Mutating a nanobody against a peptidoglycan binding-like domain

The surface covered by the binder was a mostly helical patch, with some adjoining loop residues, on a peptidoglycan binding-like domain-containing protein from Calditerricola satsumensis. The binder was a nanobody, whose three variable loops are called CDR1, CDR2 and CDR3. All structures and binding effects described here were computed, not measured.

Target sequence: MVIDGPLFGYAGVEYRKLVRGDRGSLVVLVQNRLRAAGYYKGSCHGVFDGATEYAVKRFQRAWGLPVTGLIGWQDYVALGLIE

Starting nanobody: QVQLQESGGGLVQAGGSLRLSCAASGRTDSVLLSGWFRQAPGKEREFVAAISRGGAITNYADSVKGRFTISRDNAKNTVYLQMNSLKPEDTAVYYCAALTVSYGSILYQYWGQGTQVTVSS

Folding the sequences together gives this model.
């Protein structure tokens, strides 16, 4: 496996693909958005666990995004985290 | 609060075209995604197309790719679905939907009332 995907900057924040096993502030942001949308039921603990992955897939399926279980550029846009 | 009003449905022959419109009112600056869903008799509601607020992201169900185009006119707070090469299988009630963010980062999904599209063979 090569690197986890490209980094990109937006509004002073470095964004990257998020996959199961990742952790940090980007995961917290995603968890908060998914919880606000009703797709995630756990705490926003910043660990991309199985519950987070499941929530990502539910969101992706609902809005016609590729159902990958990963957070990429299209998912960040859809969650209103970038433009 | 966001209100959505669909228009443009009707009866059309197979191979024909229709353009659906979804006019949004209320807190339209809160909309993150706009989309179209459809429900045929005896079937579950299914995703058709979506567009992000900035227009940079568009997504389509596989069954409509290449035939349908979603677009938006932000000055009119209106989202369009151009439906070309229509097939009898496209017959359904088409619903406009918007995923919004309210204060406190709460997301709500609003639905229009639906507009009937009937494609005759």
């Amino acid at each position: 496996m090569v690197i986890d995907g490209p980094l990109f900057g937006y509004a002073g924040v470095e964004y990257r693909k998020l996959v199961r096993g990742d952790r940090g502030s980007l995961v917290v942001l995603v968890q908060n958005r998914l919880r606000a949308a009703g797709y995630y039921k756990g705490s926003c603990h910043g660990v991309f666990d199985g519950a987070t992955e499941y929530a990502v897939k539910r969101f992706q399926r609902a809005w016609g995004l590729p159902v990958t279980g990963l957070i990429g550029w299209q998912d960040y846009v859809a969650l209103g985290l970038i433009e | 609060q966001v209100q959505l009003q669909e228009s443009g449905g009707g009866l059309v022959q197979a191979g024909g075209s229709l353009r659906l419109s979804c006019a949004a009112s209320g807190r339209t600056d809160s909309v993150l995604l706009s989309g179209w869903f459809r429900q045929a008799p005896g079937k579950e509601r299914e995703f058709v197309a979506a567009i992000s607020r900035g227009g940079a992201i568009t997504n389509y169900a596989d069954s409509v790719k290449g035939r349908f185009t979603i677009s938006r006119d932000n000055a009119k707070n209106t989202v369009y679905l151009q439906m070309n090469s229509l097939k009898p299988e496209d017959t359904a009630v088409y619903y406009c939907a918007a995923l919004t963010v309210s204060y406190g980062s709460i997301l709500y999904q609003y639905w229009g009332q639906g507009t009937q599209v009937t494609v005759s063979s």

Residues are numbered sequentially along each chain, not by an antibody scheme. Each round mutated the best nanobody so far, called the reference, and compared the variant with it. The first reference was the starting nanobody, which could not be placed on the target with confidence.

Round 1 combined Gly35His in CDR1 with Leu99Val in CDR3. Neither original residue had a known partner. Per the model, the pair probably impaired recognition of the target, and it was dropped. The variant also lacked a reliable placement, so neither the added ring nor the shortened side chain could be blamed.

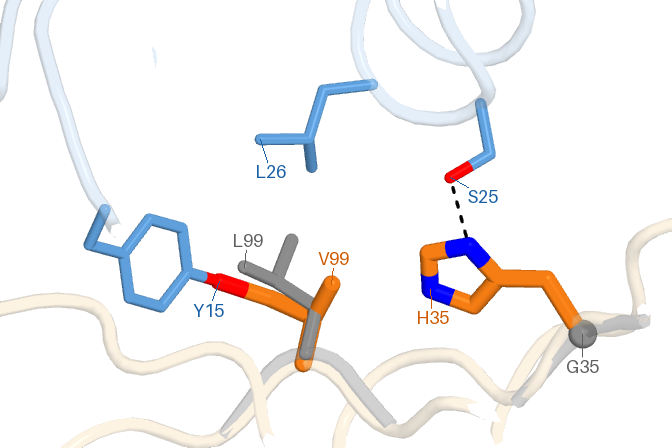
Gly35His and Leu99Val with target Tyr15, Ser25 and Leu26, the old binder laid onto the new pose; in all close-ups, old side chains are gray, new ones orange and target residues blue. Only one of the repeated predictions is pictured each time, with dashes for its possible hydrogen bonds; the text counts only contacts that most of the models share.

Round 2 replaced two leucines of unknown contacts, through Leu32Asp in CDR1 and Leu107Tyr in CDR3. Where these mutations were made, predicted affinity slipped, and the reference stood. The binding position remained uncertain, leaving the roles of the new charge and the new ring unclear.

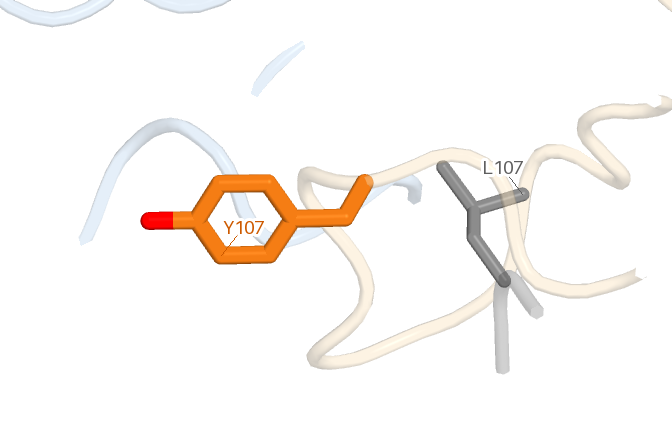
Leu107Tyr, with the old binder laid onto the new pose and no target residue close enough to draw.

Round 3 made Val101Ile, at a CDR3 valine with no established contact. The binder bearing it was predicted to engage the target about as tightly as the reference did, and was not adopted. The isoleucine lay against target Arg33. An arginine's hydrocarbon stem can support a nonpolar neighbor, but this contact apparently added little.

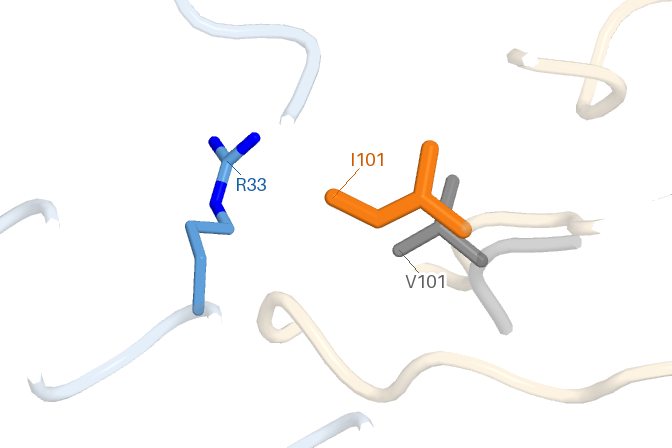
Val101Ile with target Arg33.

Round 4 tried Ser105Gly in CDR3, where the serine had no identifiable partner. Per the model, this probably left recognition intact, and the reference was unchanged. Removing the side chain did not settle the nanobody's position, so contacts offered no explanation.

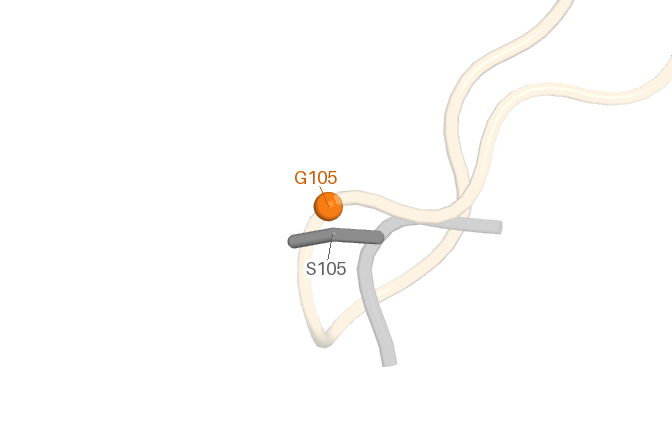
Ser105Gly, with no target residue close enough to draw.

Round 5 paired Ile57Glu in CDR2 with Ala97Met in CDR3, both at sites with undefined contacts. Computed affinity fell, and the pair was discarded. One mutation put a charge in place of hydrocarbon and the other added bulk, but without a dependable complex neither effect could be traced.

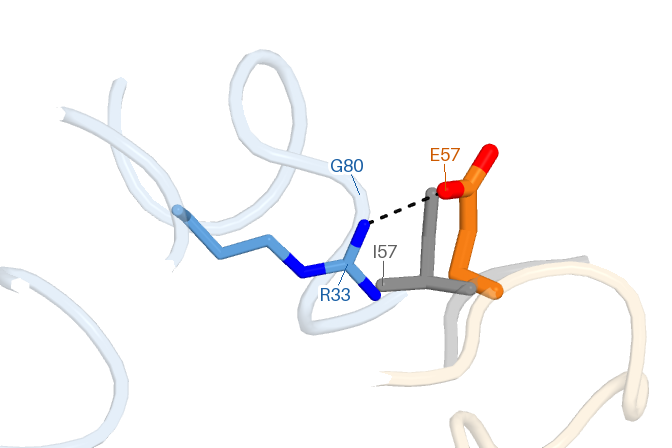
Ile57Glu with target Arg33 and Gly80, the old binder laid onto the new pose.

Round 6 shifted bulk within CDR3 through Ala97Leu and Leu99Gly, again with no known contacts to lose. This binder was predicted to engage the target less tightly than the reference did, and was set aside. Its placement was unresolved. Both variants that enlarged Ala97 had now fared worse, though each carried another mutation.

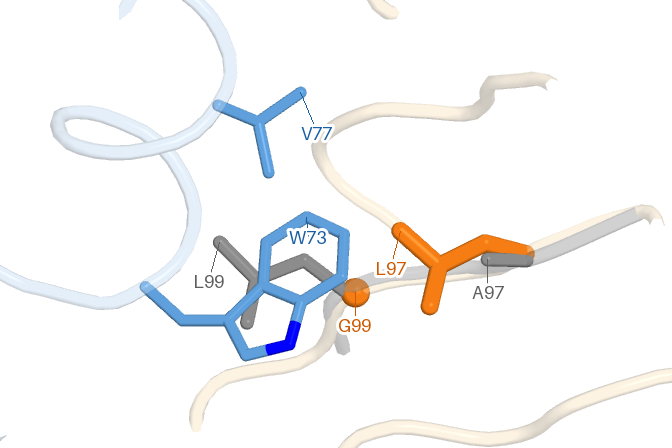
Ala97Leu and Leu99Gly with target Trp73 and Val77, the old binder laid onto the new pose.

Round 7 introduced Ile57Tyr and Asn59Val in CDR2, where neither original residue had an assigned partner. Per the model, the pair probably impaired recognition, and it was not kept. Valine lacks asparagine's hydrogen-bonding amide and tyrosine needs more room than isoleucine, but the modelled complex was too uncertain to show whether either mattered.

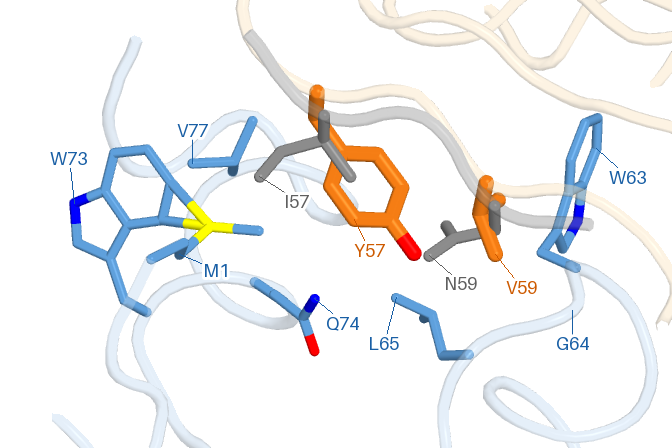
Ile57Tyr and Asn59Val with target residues including Trp63, Gly64, Trp73, Gln74 and Val77.

Round 8 joined Ala50Leu in CDR2 to Ser105Asp in CDR3, replacing small residues whose contacts were unknown. With these mutations, expected affinity slipped, and the reference stayed. No trustworthy placement emerged to explain the loss.

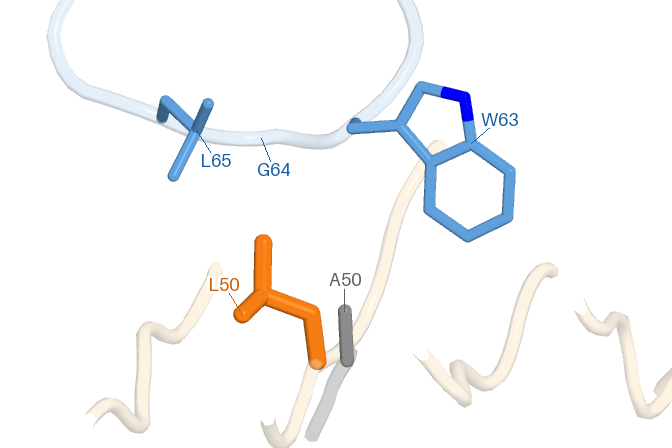
Ala50Leu with target Trp63, Gly64 and Leu65.

Round 9 made Gln109Glu, at a CDR3 glutamine with no established partner. The variant was predicted to bind about as tightly as the reference, and was not adopted. The glutamate formed hydrogen bonds with target Tyr39 and Trp63 and rested against the tryptophan. A carboxylate suits the hydroxyl and ring NH donors of these residues, although the cost of shedding its water may have offset the benefit.

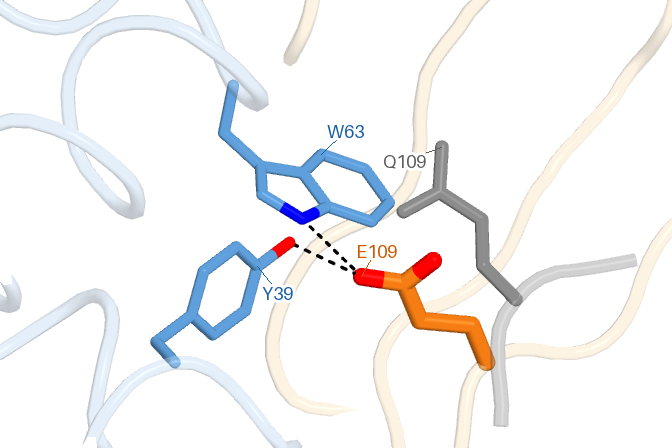
Gln109Glu with target Tyr39 and Trp63.

Round 10 tested Ala98Ile in CDR3, where the alanine's contacts were undefined. Per the model, recognition was probably unaffected, and the reference remained. The isoleucine only grazed target Trp63, so its extra hydrocarbon presumably buried little surface.

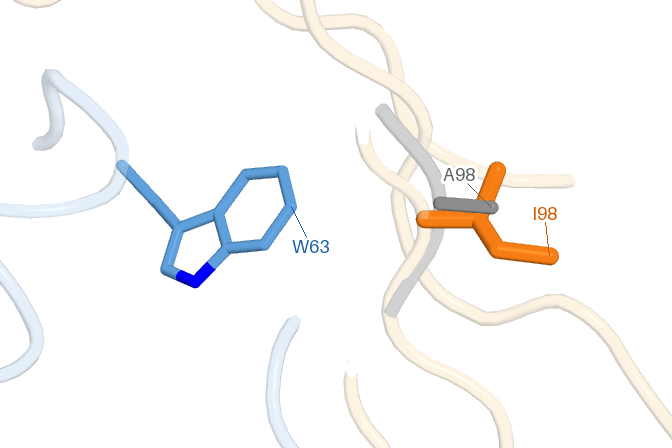
Ala98Ile with target Trp63.

Round 11 changed CDR1 through Leu33Gln and Gly35Tyr, neither site having a known partner. Predicted affinity declined, and the pair was dropped. The binding position stayed uncertain. As in round 1, a ring at binder position 35 accompanied a loss without being tested alone.

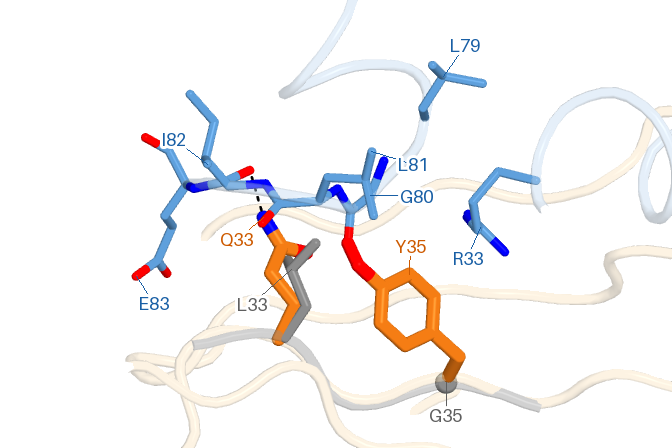
Leu33Gln and Gly35Tyr with target Arg33 and the stretch from Leu79 to Glu83, the old binder laid onto the new pose.

Round 12 made Ala56Thr, at a CDR2 alanine with no assignable contact. The binder bearing it was expected to hold the target about as tightly as the reference did, and was not retained. The added hydroxyl and methyl groups had no identifiable partners either.

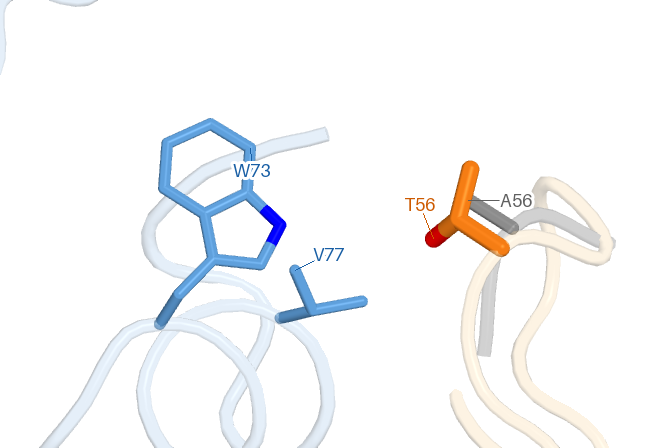
Ala56Thr with target Trp73 and Val77.

Round 13 combined Leu33Val in CDR1 with Arg53Thr in CDR2, both at residues of unknown contacts. Per the model, the pair probably weakened recognition, and it was discarded. Both side chains became shorter and a positive charge was lost, but the unresolved placement left the cause open.

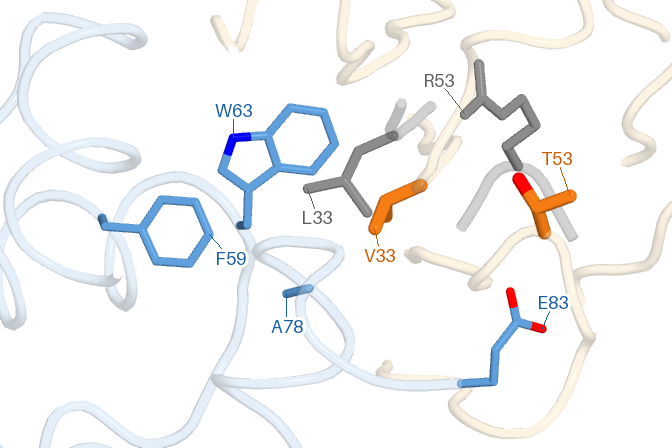
Leu33Val and Arg53Thr with target Phe59, Trp63, Ala78 and Glu83.

Round 14 tried Leu99Pro alone, with the CDR3 leucine's partners still undefined. Where it was made, computed affinity slipped, and the leucine stayed. No reliable contacts appeared. Proline restricts the backbone, but valine and glycine here had also accompanied losses, so a need for leucine's nonpolar reach was a possible common explanation.

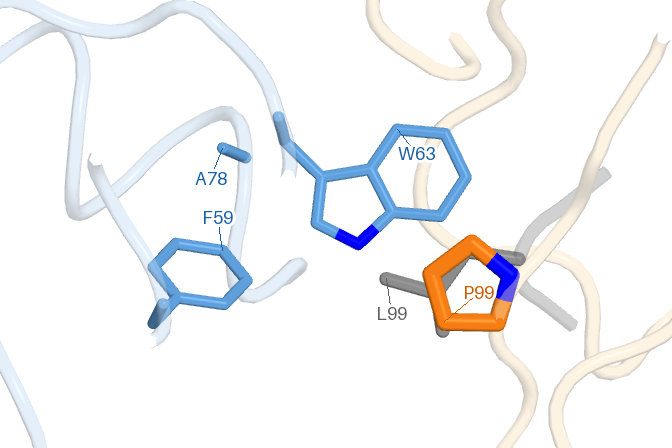
Leu99Pro with target Phe59, Trp63 and Ala78.

Round 15 made Leu33Tyr, at a CDR1 leucine with no established contact. The binder bearing it was predicted to engage the target far more tightly than the reference did, and it became the new reference. The tyrosine lay against target Trp63, Leu65 and Ala78 and formed a hydrogen bond to the backbone of Trp63. Its broad ring probably suited this nonpolar patch, while its hydroxyl could fix the ring's position in a way leucine could not. The nanobody now had a defined position on the target, and this mutation alone accounted for the gain.

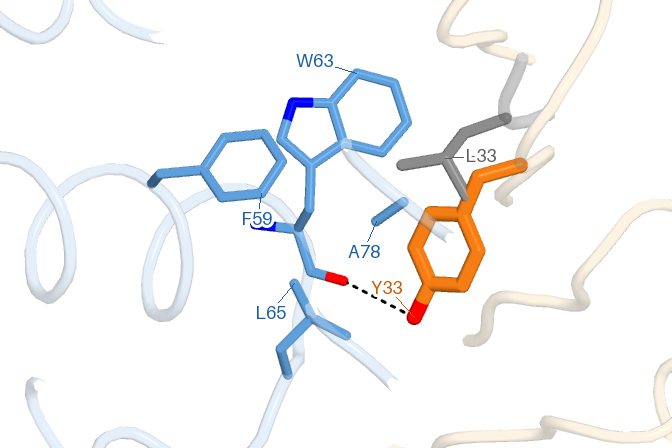
Leu33Tyr with target Phe59, Trp63, Leu65 and Ala78.

Round 16 brought Val101Ile and Gln109Glu together in CDR3. In the reference, Val101 rested on target Arg33. Gln109 lay against target Tyr39 and Trp63 and hydrogen-bonded to both, as well as to the backbone of target Ala37. Per the model, the pair probably enhanced recognition, and both mutations were carried forward.

Ile101 kept the contact with Arg33. Glu109 kept those with Tyr39 and Trp63 but lost the bond to Ala37, while the binder's Ser105 gained a hydrogen bond to Arg33. A charged acceptor may have made stronger bonds, and the larger isoleucine may have fitted more closely. Each mutation had been neutral in the starting nanobody, so they may have needed Tyr33, or each other, to be useful. Their separate shares could not be determined.

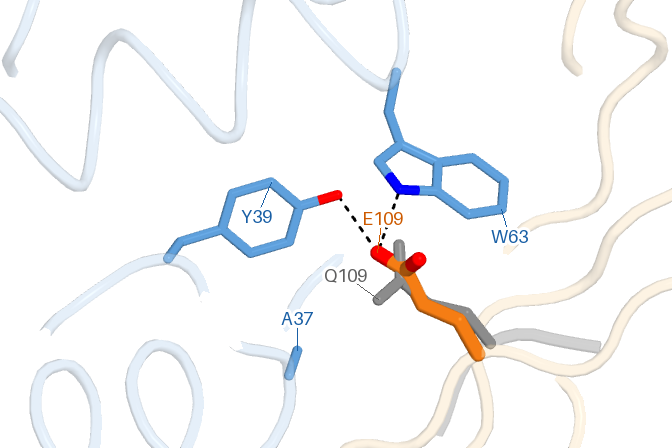
Gln109Glu with target Ala37, Tyr39 and Trp63.

Round 17 paired Leu32Ser in CDR1 with Ser105Gly in CDR3. Leu32 had touched target Gly80, and Ser105 had hydrogen-bonded to target Arg33 through both its backbone and its side chain. With these mutations, predicted affinity climbed, and the variant became the reference.

Ser32 formed a hydrogen bond to the backbone of target Ala78, and Gly105 retained the backbone bond to Arg33. Elsewhere in the binder, Leu99 came to rest on target Ala78 and Ile101 on target Gly80. The smaller side chains may have let the loops settle closer, outweighing the lost side-chain bond. Ser105Gly had been neutral in round 4, but that different background could not assign the credit to Ser32.

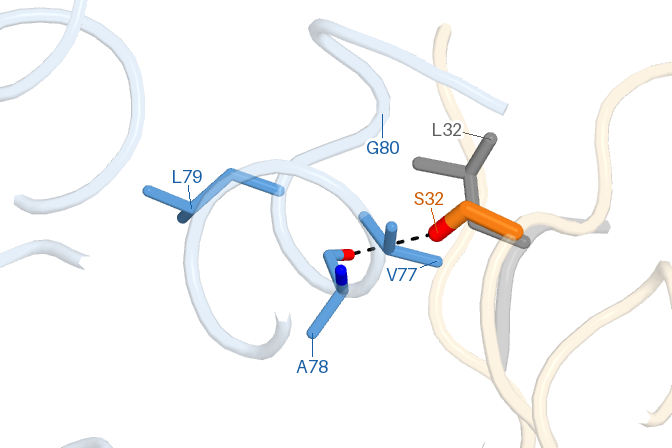
Leu32Ser with target Val77, Ala78, Leu79 and Gly80.

Round 18 made Tyr33Asn in CDR1. The tyrosine had covered target Trp63, Leu65 and Ala78 and bonded to the Trp63 backbone. The binder bearing asparagine was predicted to engage the target far less tightly than the reference did, and tyrosine was retained.

Asn33 still touched Trp63 and Ala78, but the hydrogen bond and the Leu65 contact were gone. The binder's Leu99 also lost Ala78, and a new contact between its Leu107 and target Leu79 did not compensate. The site probably required reach, a broad nonpolar face and a polar tip together. Leucine, valine, glutamine and asparagine each lacked part of that combination.

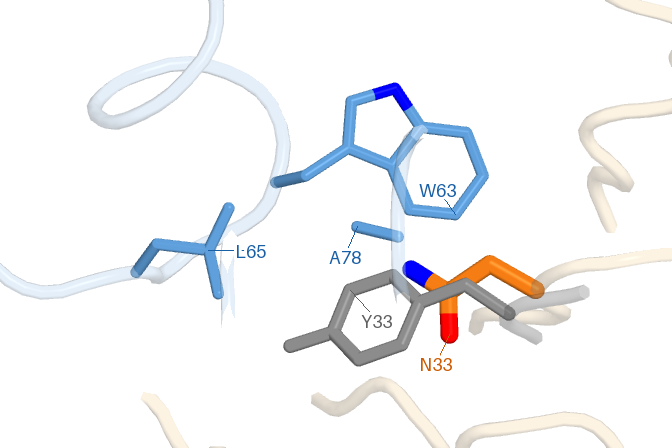
Tyr33Asn with target Trp63, Leu65 and Ala78.

Round 19 tested Ser34Thr, at a CDR1 serine that made no persistent contact with the target. Per the model, this probably left recognition intact, and the serine stayed. The threonine likewise found no lasting partner, which probably explained its lack of effect. The binder's Leu107 picked up target Leu79, without an evident benefit.

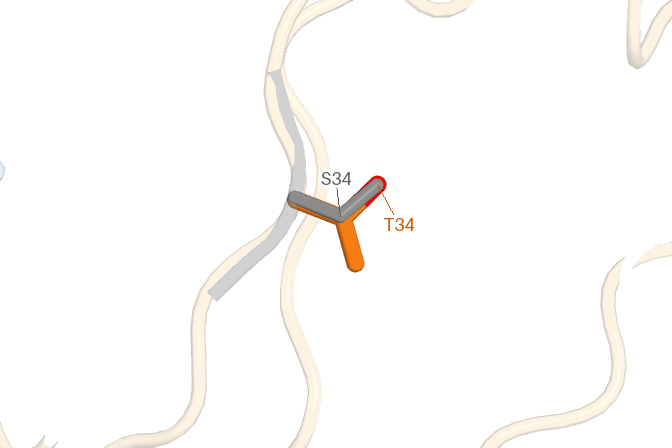
Ser34Thr, with no target residue close enough to draw.

The best design overall was the reference from round 17, carrying Leu32Ser, Leu33Tyr, Val101Ile, Ser105Gly and Gln109Glu. It was predicted to bind far better than the starting nanobody, and its interface was modelled with confidence.

Final nanobody: QVQLQESGGGLVQAGGSLRLSCAASGRTDSVSYSGWFRQAPGKEREFVAAISRGGAITNYADSVKGRFTISRDNAKNTVYLQMNSLKPEDTAVYYCAALTISYGGILYEYWGQGTQVTVSS

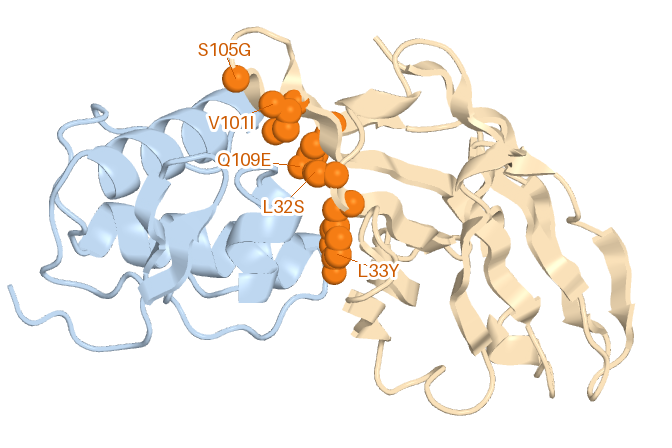
The whole final complex, with the target pale blue, the binder pale orange and the side chains that differ from the start shown as orange spheres.

The predictions favored a binder built around target Trp63. The strongest evidence was for tyrosine at binder position 33, covering target Trp63, Leu65 and Ala78 while bonding to the Trp63 backbone. The binder's framework residues Phe37 and Phe47 and its CDR3 Ala97 also met that tryptophan, and its Leu99 spanned target Phe59, Trp63 and Ala78. In CDR2, nonpolar Ile57 lay on target Trp73, Gln74 and Val77, while the Asn59 amide bonded to Gln74.

Around this core, the predictions favored a hydrogen-bond acceptor such as glutamate at binder position 109, facing target Tyr39 and Trp63, and a small polar residue such as serine at 32, reaching the backbone of target Ala78. Target Arg33 was met by aliphatic side chains at binder positions 101 and 107 and by the backbone at 105, where glycine sufficed. The mutations at 32, 101, 105 and 109 helped only as tested in pairs.

The clearest things to avoid, by these predictions, were giving up the binder's Tyr33 and putting proline in place of its Leu99. More tentatively, since the evidence came from double mutants of uncertain placement, the predictions argued against otherwise shortening Leu99, adding bulk at binder positions 35, 50 or 97, placing aspartate at 32 or 105, or replacing the binder's Ile57 and Asn59.